Designing a minibinder against an ABC transporter domain

The target is an ABC transporter domain-containing protein from Lactobacillales, and the sequence here may be just one domain of it: MLECKDITVNYQGKTVLDHCNLSIKKGEIVGIMGESGSGKSTLARVILGIEKPTQGQVLLDGKTYSIKEDGVRILVVFQDSFHAVNPRFTVKEILLEALSKDFPMDQVDTVLKEVGLPSEVLEKRARELSGGQLQRVCIARTLLLNPDVIIFDESLSGLDPKTQVQILQLLYKIHGKYQNTFIFIAHDEQLCRAICDRILILENGQFTREIQDLAEAT

The starting binder is a 69-residue miniprotein: SPDEEMVAFAARALARLGKQKRESGGNQPDDFVRKILDYLREIYGTTTDPDARAAAARQIREAERILRQ

This is the structural model for those sequences.
Amino acid sequence: MLECKDITVNYQGKTVLDHCNLSIKKGEIVGIMGESGSGKSTLARVILGIEKPTQGQVLLDGKTYSIKEDGVRILVVFQDSFHAVNPRFTVKEILLEALSKDFPMDQVDTVLKEVGLPSEVLEKRARELSGGQLQRVCIARTLLLNPDVIIFDESLSGLDPKTQVQILQLLYKIHGKYQNTFIFIAHDEQLCRAICDRILILENGQFTREIQDLAEAT
Amino acid sequence: SPDEEMVAFAARALARLGKQKRESGGNQPDDFVRKILDYLREIYGTTTDPDARAAAARQIREAERILRQ
């Protein structure tokens, strides 16, 4: 269970997040929506543990989350996958970057299959891949680290419509298998409605409303 | 099959978007419904799986019904 308790972030007297509270159950898929300047990126950095809030804390399974003490348990897939990787690296190097050098290659091959990539891509460099292929590589890298929570930070916005639908279906299938907690940070409500269990609206550093009941009645 | 799985996801997404349109009375879902519809038509035209083709045909009709609301 992921919790944000009284998260406040001030930058030189300007409040960017103001007493933000949220609770996300294990295995939930939650959308966080808001306009530019709403505080979404700041909230993502706080949840990731790479920015310390002025007040409040992030709890994972009831304990204050800290990268220093807990290791990396919350990961992010960014919108711009090309800038999220070393462009000189092969796919193999990207996937193994944060893993032990003895990491089993059969697990790498399994995850590649799960993201719909052939093992032939292992020898290709990031710049030789389509945007959709590189996004699948970034998802695979994240899965190999077995995180509790995955944040998708505008991850689909730069993709063509067909690739967006393909990646959404892929993420839904992955969620069904691994039961990770997903957080989608997006401005596209219909994309969030297609996959999320609920949607939280962030405005001026505060959660102002929630969209629930996205599932059809039986 | 992968095509059946995609059609099943599409069906779930269309059900949610159709509900939104019925409840709101607006056309906000239409652009994303069209994205799903275009992909369903591609599956229908290219799949070798008869079950996926039949399911795609059903979901194409559902997407078209949502757009006409």
């Amino acid at each position: 269970m992921l919790e944000c308790k009284d998260i406040t972030v001030n930058y030189q007297g300007k409040t960017v997040l103001d007493h933000c509270n949220l609770s996300i159950k294990k295995g939930e898929i939650v959308g966080i929506m808001g306009e530019s300047g709403s505080g979404k990126s700041t909230l993502a950095r706080v949840i990731l543990g790479i920015e310390k809030p002025t007040q409040g804390q992030v709890l994972l399974d009831g304990k204050t989350y800290s990268i220093k003490e807990d290791g990396v348990r919350i990961l992010v897939v960014f919108q711009d996958s090309f800038h999220a990787v070393n462009p000189r690296f092969t796919v193999k190097e990207i996937l193994l970057e944060a893993l032990s050098k003895d990491f089993p290659m059969d697990q790498v091959d399994t995850v590649l299959k799960e993201v719909g990539l052939p093992s032939e891509v292992l020898e290709k460099r990031a710049r030789e891949l389509s945007g959709g292929q590189l996004q699948r590589v970034c998802i695979a890298r994240t899965l190999l680290l077995n995180p509790d929570v995955i944040i998708f930070d505008e991850s689909l916005s730069g993709l063509d419509p067909k690739t967006q639908v393909q990646i959404l279906q892929l993420l839904y299938k992955i969620h069904g298998k691994y039961q990770n907690t997903f957080i989608f940070i997006a401005h596209d409500e219909q994309l969030c409605r297609a996959i999320c269990d609920r949607i939280l609206i962030l405005e001026n550093g505060q959660f102002t409303r929630e969209i629930q009941d996205l599932a059809e009645a039986t | 099959s992968p095509d059946e799985e995609m059609v099943a996801f599409a069906a779930r997404a269309l059900a949610r978007l159709g509900k939104q349109k019925r409840e709101s009375g607006g056309n906000q879902p239409d652009d994303f419904v069209r994205k799903i519809l275009d992909y369903l038509r591609e599956i229908y035209g290219t799949t070798t799986d008869p079950d996926a083709r039949a399911a795609a045909a059903r979901q194409i009709r559902e997407a078209e019904r949502i757009l006409r609301q």

The site covers helical target residues within Pro161 to Lys173 and Glu189 to Ile195, plus nearby loops. Throughout, residues numbered above 160 are the target's, and the rest are the binder's. The binder meets the site with its first and second helices. All structures and binding outcomes are computed rather than measured, so they may be mistaken. Each design changes the current lead, initially the starting binder, and a change is kept only if predicted binding improves.

The first design changes Tyr39 to Leu in the second helix, and predicted binding holds. Leucine still rests against the target's Lys162 and Val165 but gives up tyrosine's hydrogen bond and packing with Gln166. New contacts elsewhere, including backbone hydrogen bonds to Gln190, may compensate. Tyr39 stays.

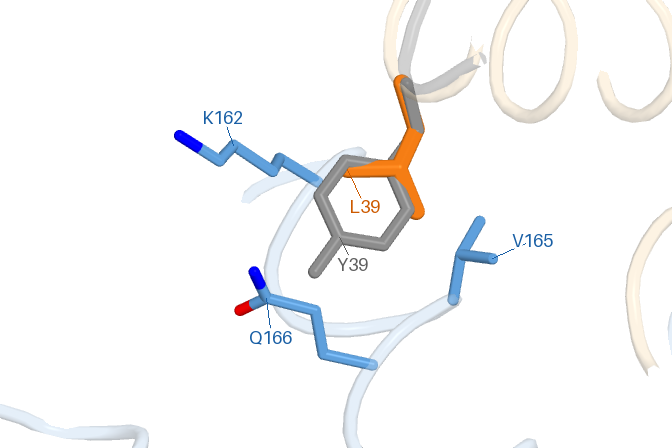
Binder Tyr39 (gray) to Leu (orange), with target Lys162, Val165 and Gln166 in blue. The close-ups each come from a single predicted structure, whose polar contacts are dashed; the text follows the consensus of the predictions, so the two can differ.

With Pro29 to Gln, in the second helix, modelled recognition of the target is far poorer. Both residues only graze the target, yet binder Arg12, Ala13 and Leu17 lose contacts with Ala194 or Gln190. Proline's rigid ring may help position the helices.

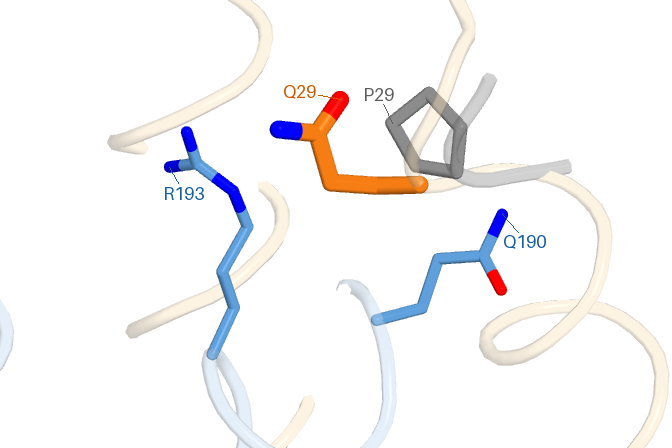
Pro29 to Gln, with target Gln190 and Arg193.

For Phe9 to Leu, in the first helix, we'd expect much weaker binding than the current lead's. Phenylalanine lies against Leu168, Gln169 and Tyr172, whereas the leucine design cannot be placed reliably on the target. Being hydrophobic is apparently not enough here.

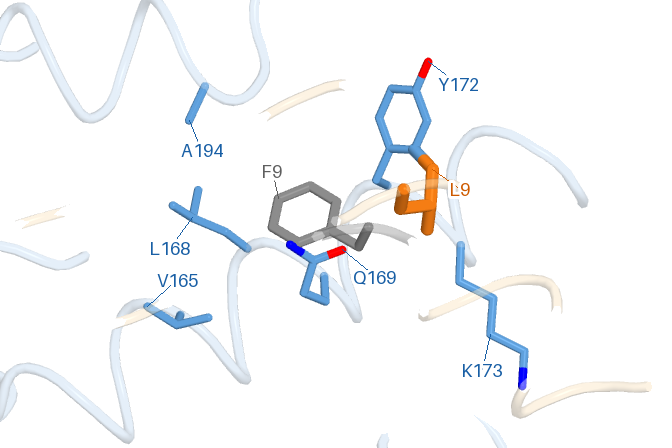
Phe9 to Leu, with target Leu168, Gln169, Tyr172 and their neighbors.

Changing Lys35 to Phe, in the second helix, weakens predicted affinity. The ring keeps contact with Pro161 but cannot make lysine's hydrogen bond to Gln164. Binder Met6 and Tyr39 also lose interactions with Gln166, so the cost may come from a bulky ring unsettling the surrounding interface.

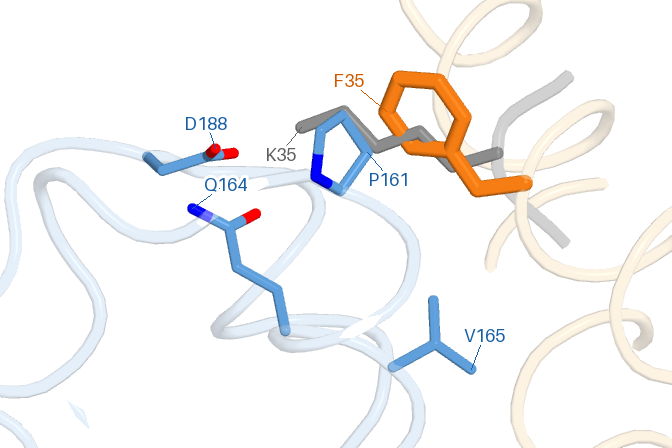
Lys35 to Phe, with target Pro161, Gln164, Val165 and Asp188.

Should the first helix carry Lys19 to Arg, affinity is predicted to hold steady. Both long, positive side chains donate a hydrogen bond to the backbone of Asp213, which probably explains the tie. Lys19 stays.

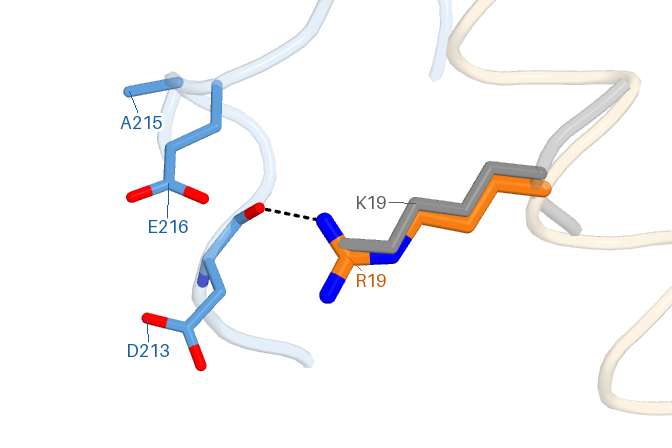
Lys19 to Arg, with target Asp213, Ala215 and Glu216.

The next change is Arg12 to Tyr, in the first helix, and predicted binding improves. Arginine's hydrogen bonds to Tyr172 and the Ala194 backbone disappear, while tyrosine keeps the packing against Tyr172. Binder Arg16 now bonds to that backbone and touches Ile195, although some other contacts lapse. An aromatic neighbor may suit Tyr172 while leaving Arg16 room to settle. This design becomes the current lead.

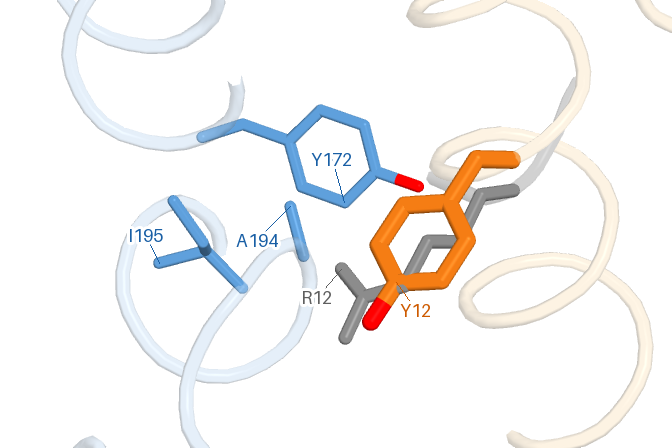
Arg12 to Tyr, with target Tyr172, Ala194 and Ile195.

In the design with Glu5 to His, early in the first helix, computed recognition is far poorer. Glutamate forms a salt bridge with Lys173, and with histidine no dependable bound arrangement emerges. Histidine is mostly neutral, so losing the charge pairing is a likely cause.

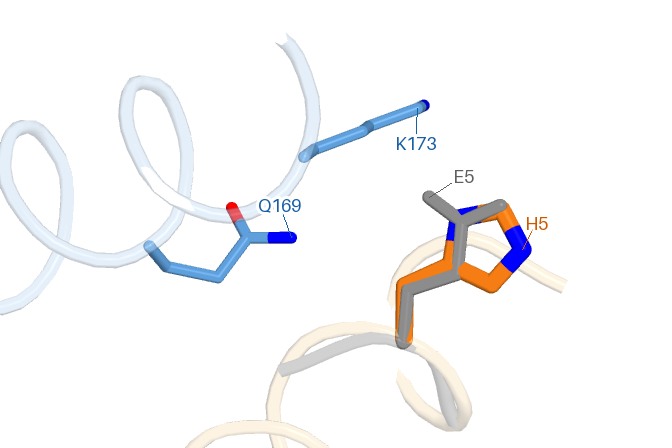
Glu5 to His, laid onto the earlier design's pose, with target Gln169 and Lys173.

For Arg16 to Asn, also in the first helix, we'd expect binding far below the current lead's. Arginine hydrogen-bonds to the backbone of Arg193, Ala194 and Cys196 and lies against Ile195 and Leu214. The asparagine design's placement is uncertain, plausibly because so short a side chain cannot span those backbone groups.

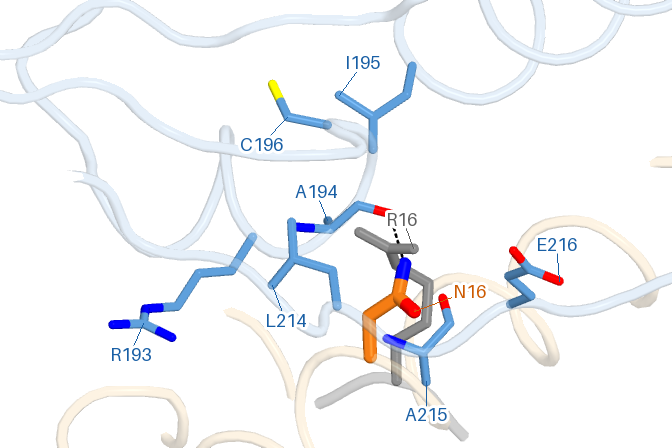
Arg16 to Asn, with target Arg193 through Cys196 and Leu214 through Glu216.

Changing Phe32 to Tyr, in the second helix, sharply weakens predicted affinity. The ring still meets Leu168, Gln190 and Ala194 but leaves Val165, and binder Leu17 loses touch with Ala194. The added hydroxyl is probably hard to accommodate in this largely nonpolar patch.

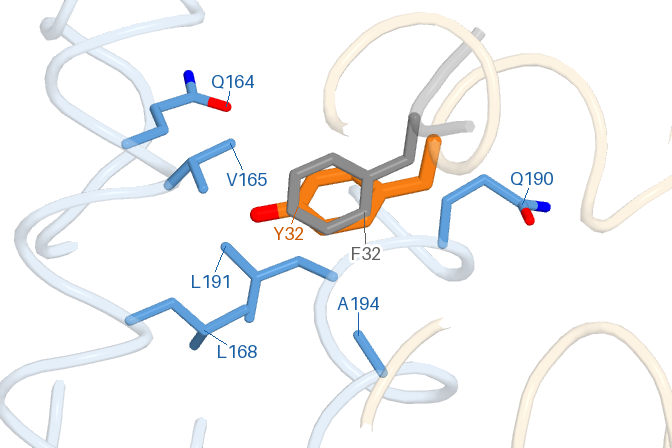
Phe32 to Tyr, with target Val165, Leu168, Gln190, Ala194 and their neighbors.

Should the first helix carry Gln20 to Trp, affinity is expected to rise. Glutamine hydrogen-bonds to Arg193 and touches Leu214, while tryptophan spreads across Glu189, Gln190 and Arg193. Elsewhere, binder Leu17 loses contacts, but gains include a salt bridge from Arg22 to Glu216. Even polar side chains have carbon stretches that a broad ring can cover, which may outweigh glutamine's lost bonds. This design, with Tyr12 and Trp20, becomes the current lead.

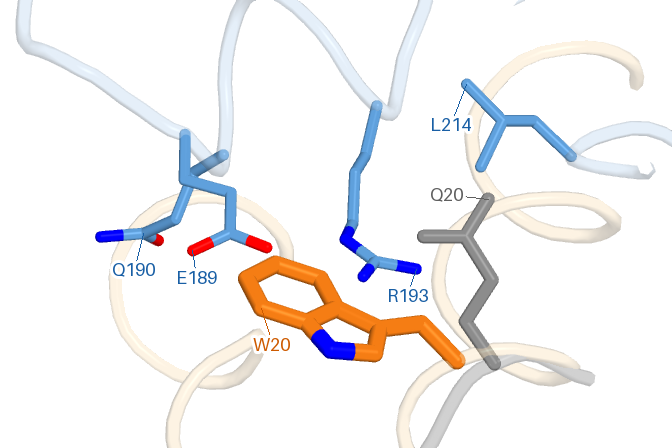
Gln20 to Trp, with target Glu189, Gln190, Arg193 and Leu214.

Back in the second helix, the change is Lys35 to Gln, and predicted binding holds. Like phenylalanine earlier, glutamine keeps the Pro161 contact and loses the Gln164 hydrogen bond. That bond therefore seems dispensable, and its loss alone is unlikely to explain the phenylalanine result. Lys35 stays.

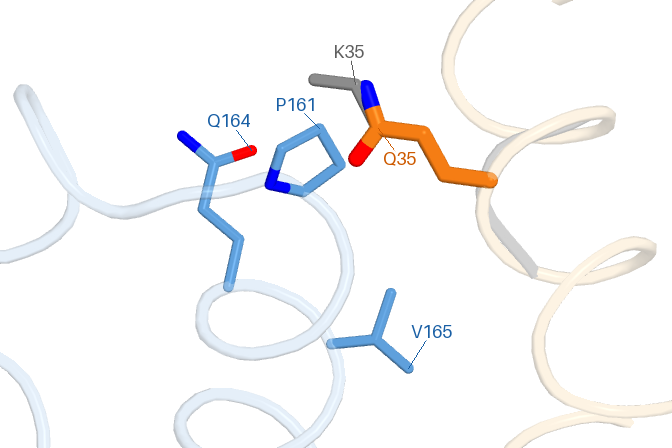
Lys35 to Gln, with target Pro161, Gln164 and Val165.

With Gln28 to Asp, in the loop between the first and second helices, modelled recognition is intact. Glutamine only brushes Glu189 and Gln190, and aspartate brushes Gln190, so little seems to depend on this side chain. The change is not kept.

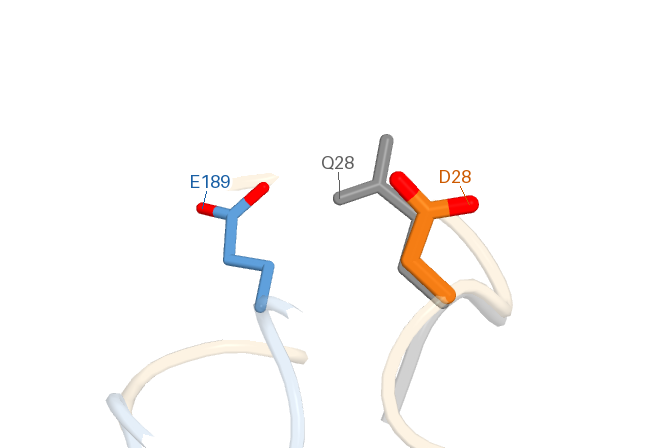
Gln28 to Asp, with target Glu189.

For Ala10 to Ile, in the first helix, we'd expect stronger binding than the current lead's. Alanine makes no consistent target contact, but isoleucine reaches Val165. This added hydrophobic packing appears to outweigh losing the contact of Phe32 with Ala194 and the bond from Lys35 to Gln164. Ile10 joins the current lead.

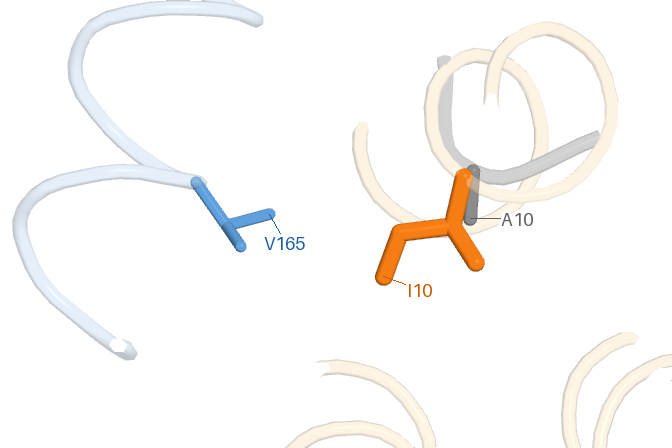
Ala10 to Ile, with target Val165.

Changing Ala15 to His, in the first helix, leaves predicted affinity about as it is. Histidine leans on and hydrogen-bonds to Glu216, which alanine scarcely reaches. However, binder Lys19 loses its hold on Asp213, Leu214 and Ala215, so the effects may cancel. Ala15 stays.

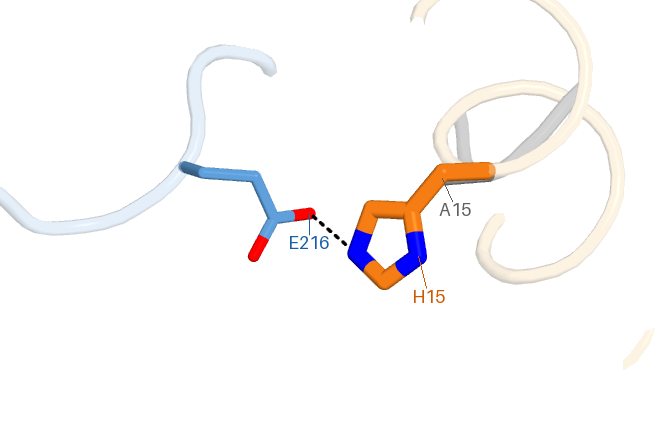
Ala15 to His, with target Glu216.

Should the binder carry Phe9 to His, affinity is predicted to fall steeply. The smaller, polar ring keeps Gln169 and Tyr172 but trades Leu168 for Lys173, and binder Ile10 loses Val165. A new salt bridge from Arg16 to Asp197 apparently cannot repay the lost hydrophobic contact.

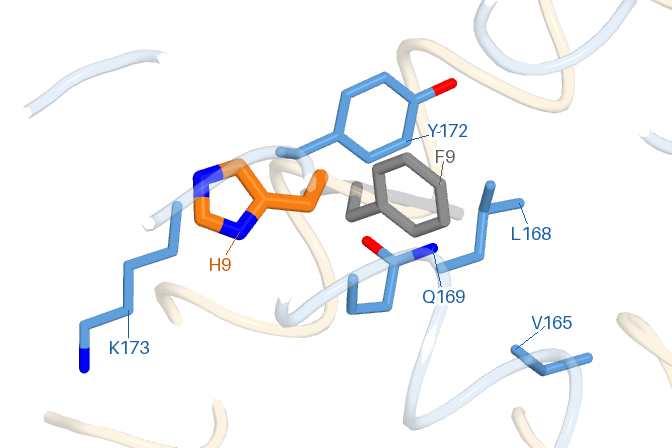
Phe9 to His, with target Val165, Leu168, Gln169, Tyr172 and Lys173.

At the same position, the change is Phe9 to Val, and predicted binding worsens greatly. Valine touches Gln169 and Tyr172 but falls short of Leu168, and binder Phe32 loses Val165. Together with leucine and histidine, this suggests the position needs both the size and the nonpolar face of phenylalanine.

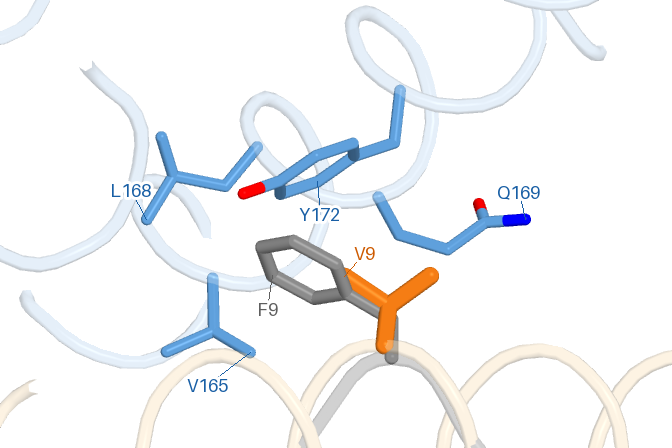
Phe9 to Val, with target Val165, Leu168, Gln169 and Tyr172.

The best design overall carries Arg12 to Tyr, Gln20 to Trp and Ala10 to Ile. It is predicted to bind far better than the starting binder, with a confidently modelled interface. Its sequence is: SPDEEMVAFIAYALARLGKWKRESGGNQPDDFVRKILDYLREIYGTTTDPDARAAAARQIREAERILRQ

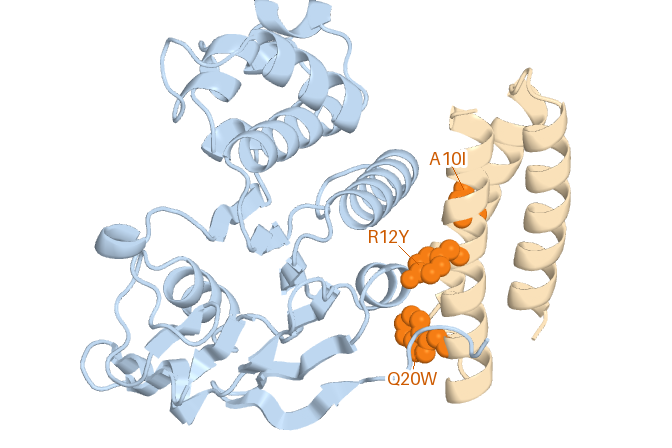
The final complex, with the target pale blue, the binder pale orange, and the changed side chains Ile10, Tyr12 and Trp20 as orange spheres.

The predictions favor a binder that covers the target's nonpolar patch around Leu168 with phenylalanines at positions 9 and 32, pairs an acidic residue at 5 with Lys173, and reaches the backbone around Ala194 with a long arginine at 16. Around that core they reward packing: a branched hydrophobic side chain at 10 against Val165, an aromatic ring at 12 against Tyr172, and a broad ring at 20 over Glu189, Gln190 and Arg193.

They disfavor smaller or polar residues at 9, a hydroxyl on the ring at 32, a short side chain at 16, loss of the charge at 5, phenylalanine at 35, and glutamine in place of Pro29. Positions 15, 19, 28 and 39 tolerate the changes tried, as 35 tolerates glutamine. A hydrogen bond gained or lost at these tolerant positions is, by itself, a poor guide to predicted affinity.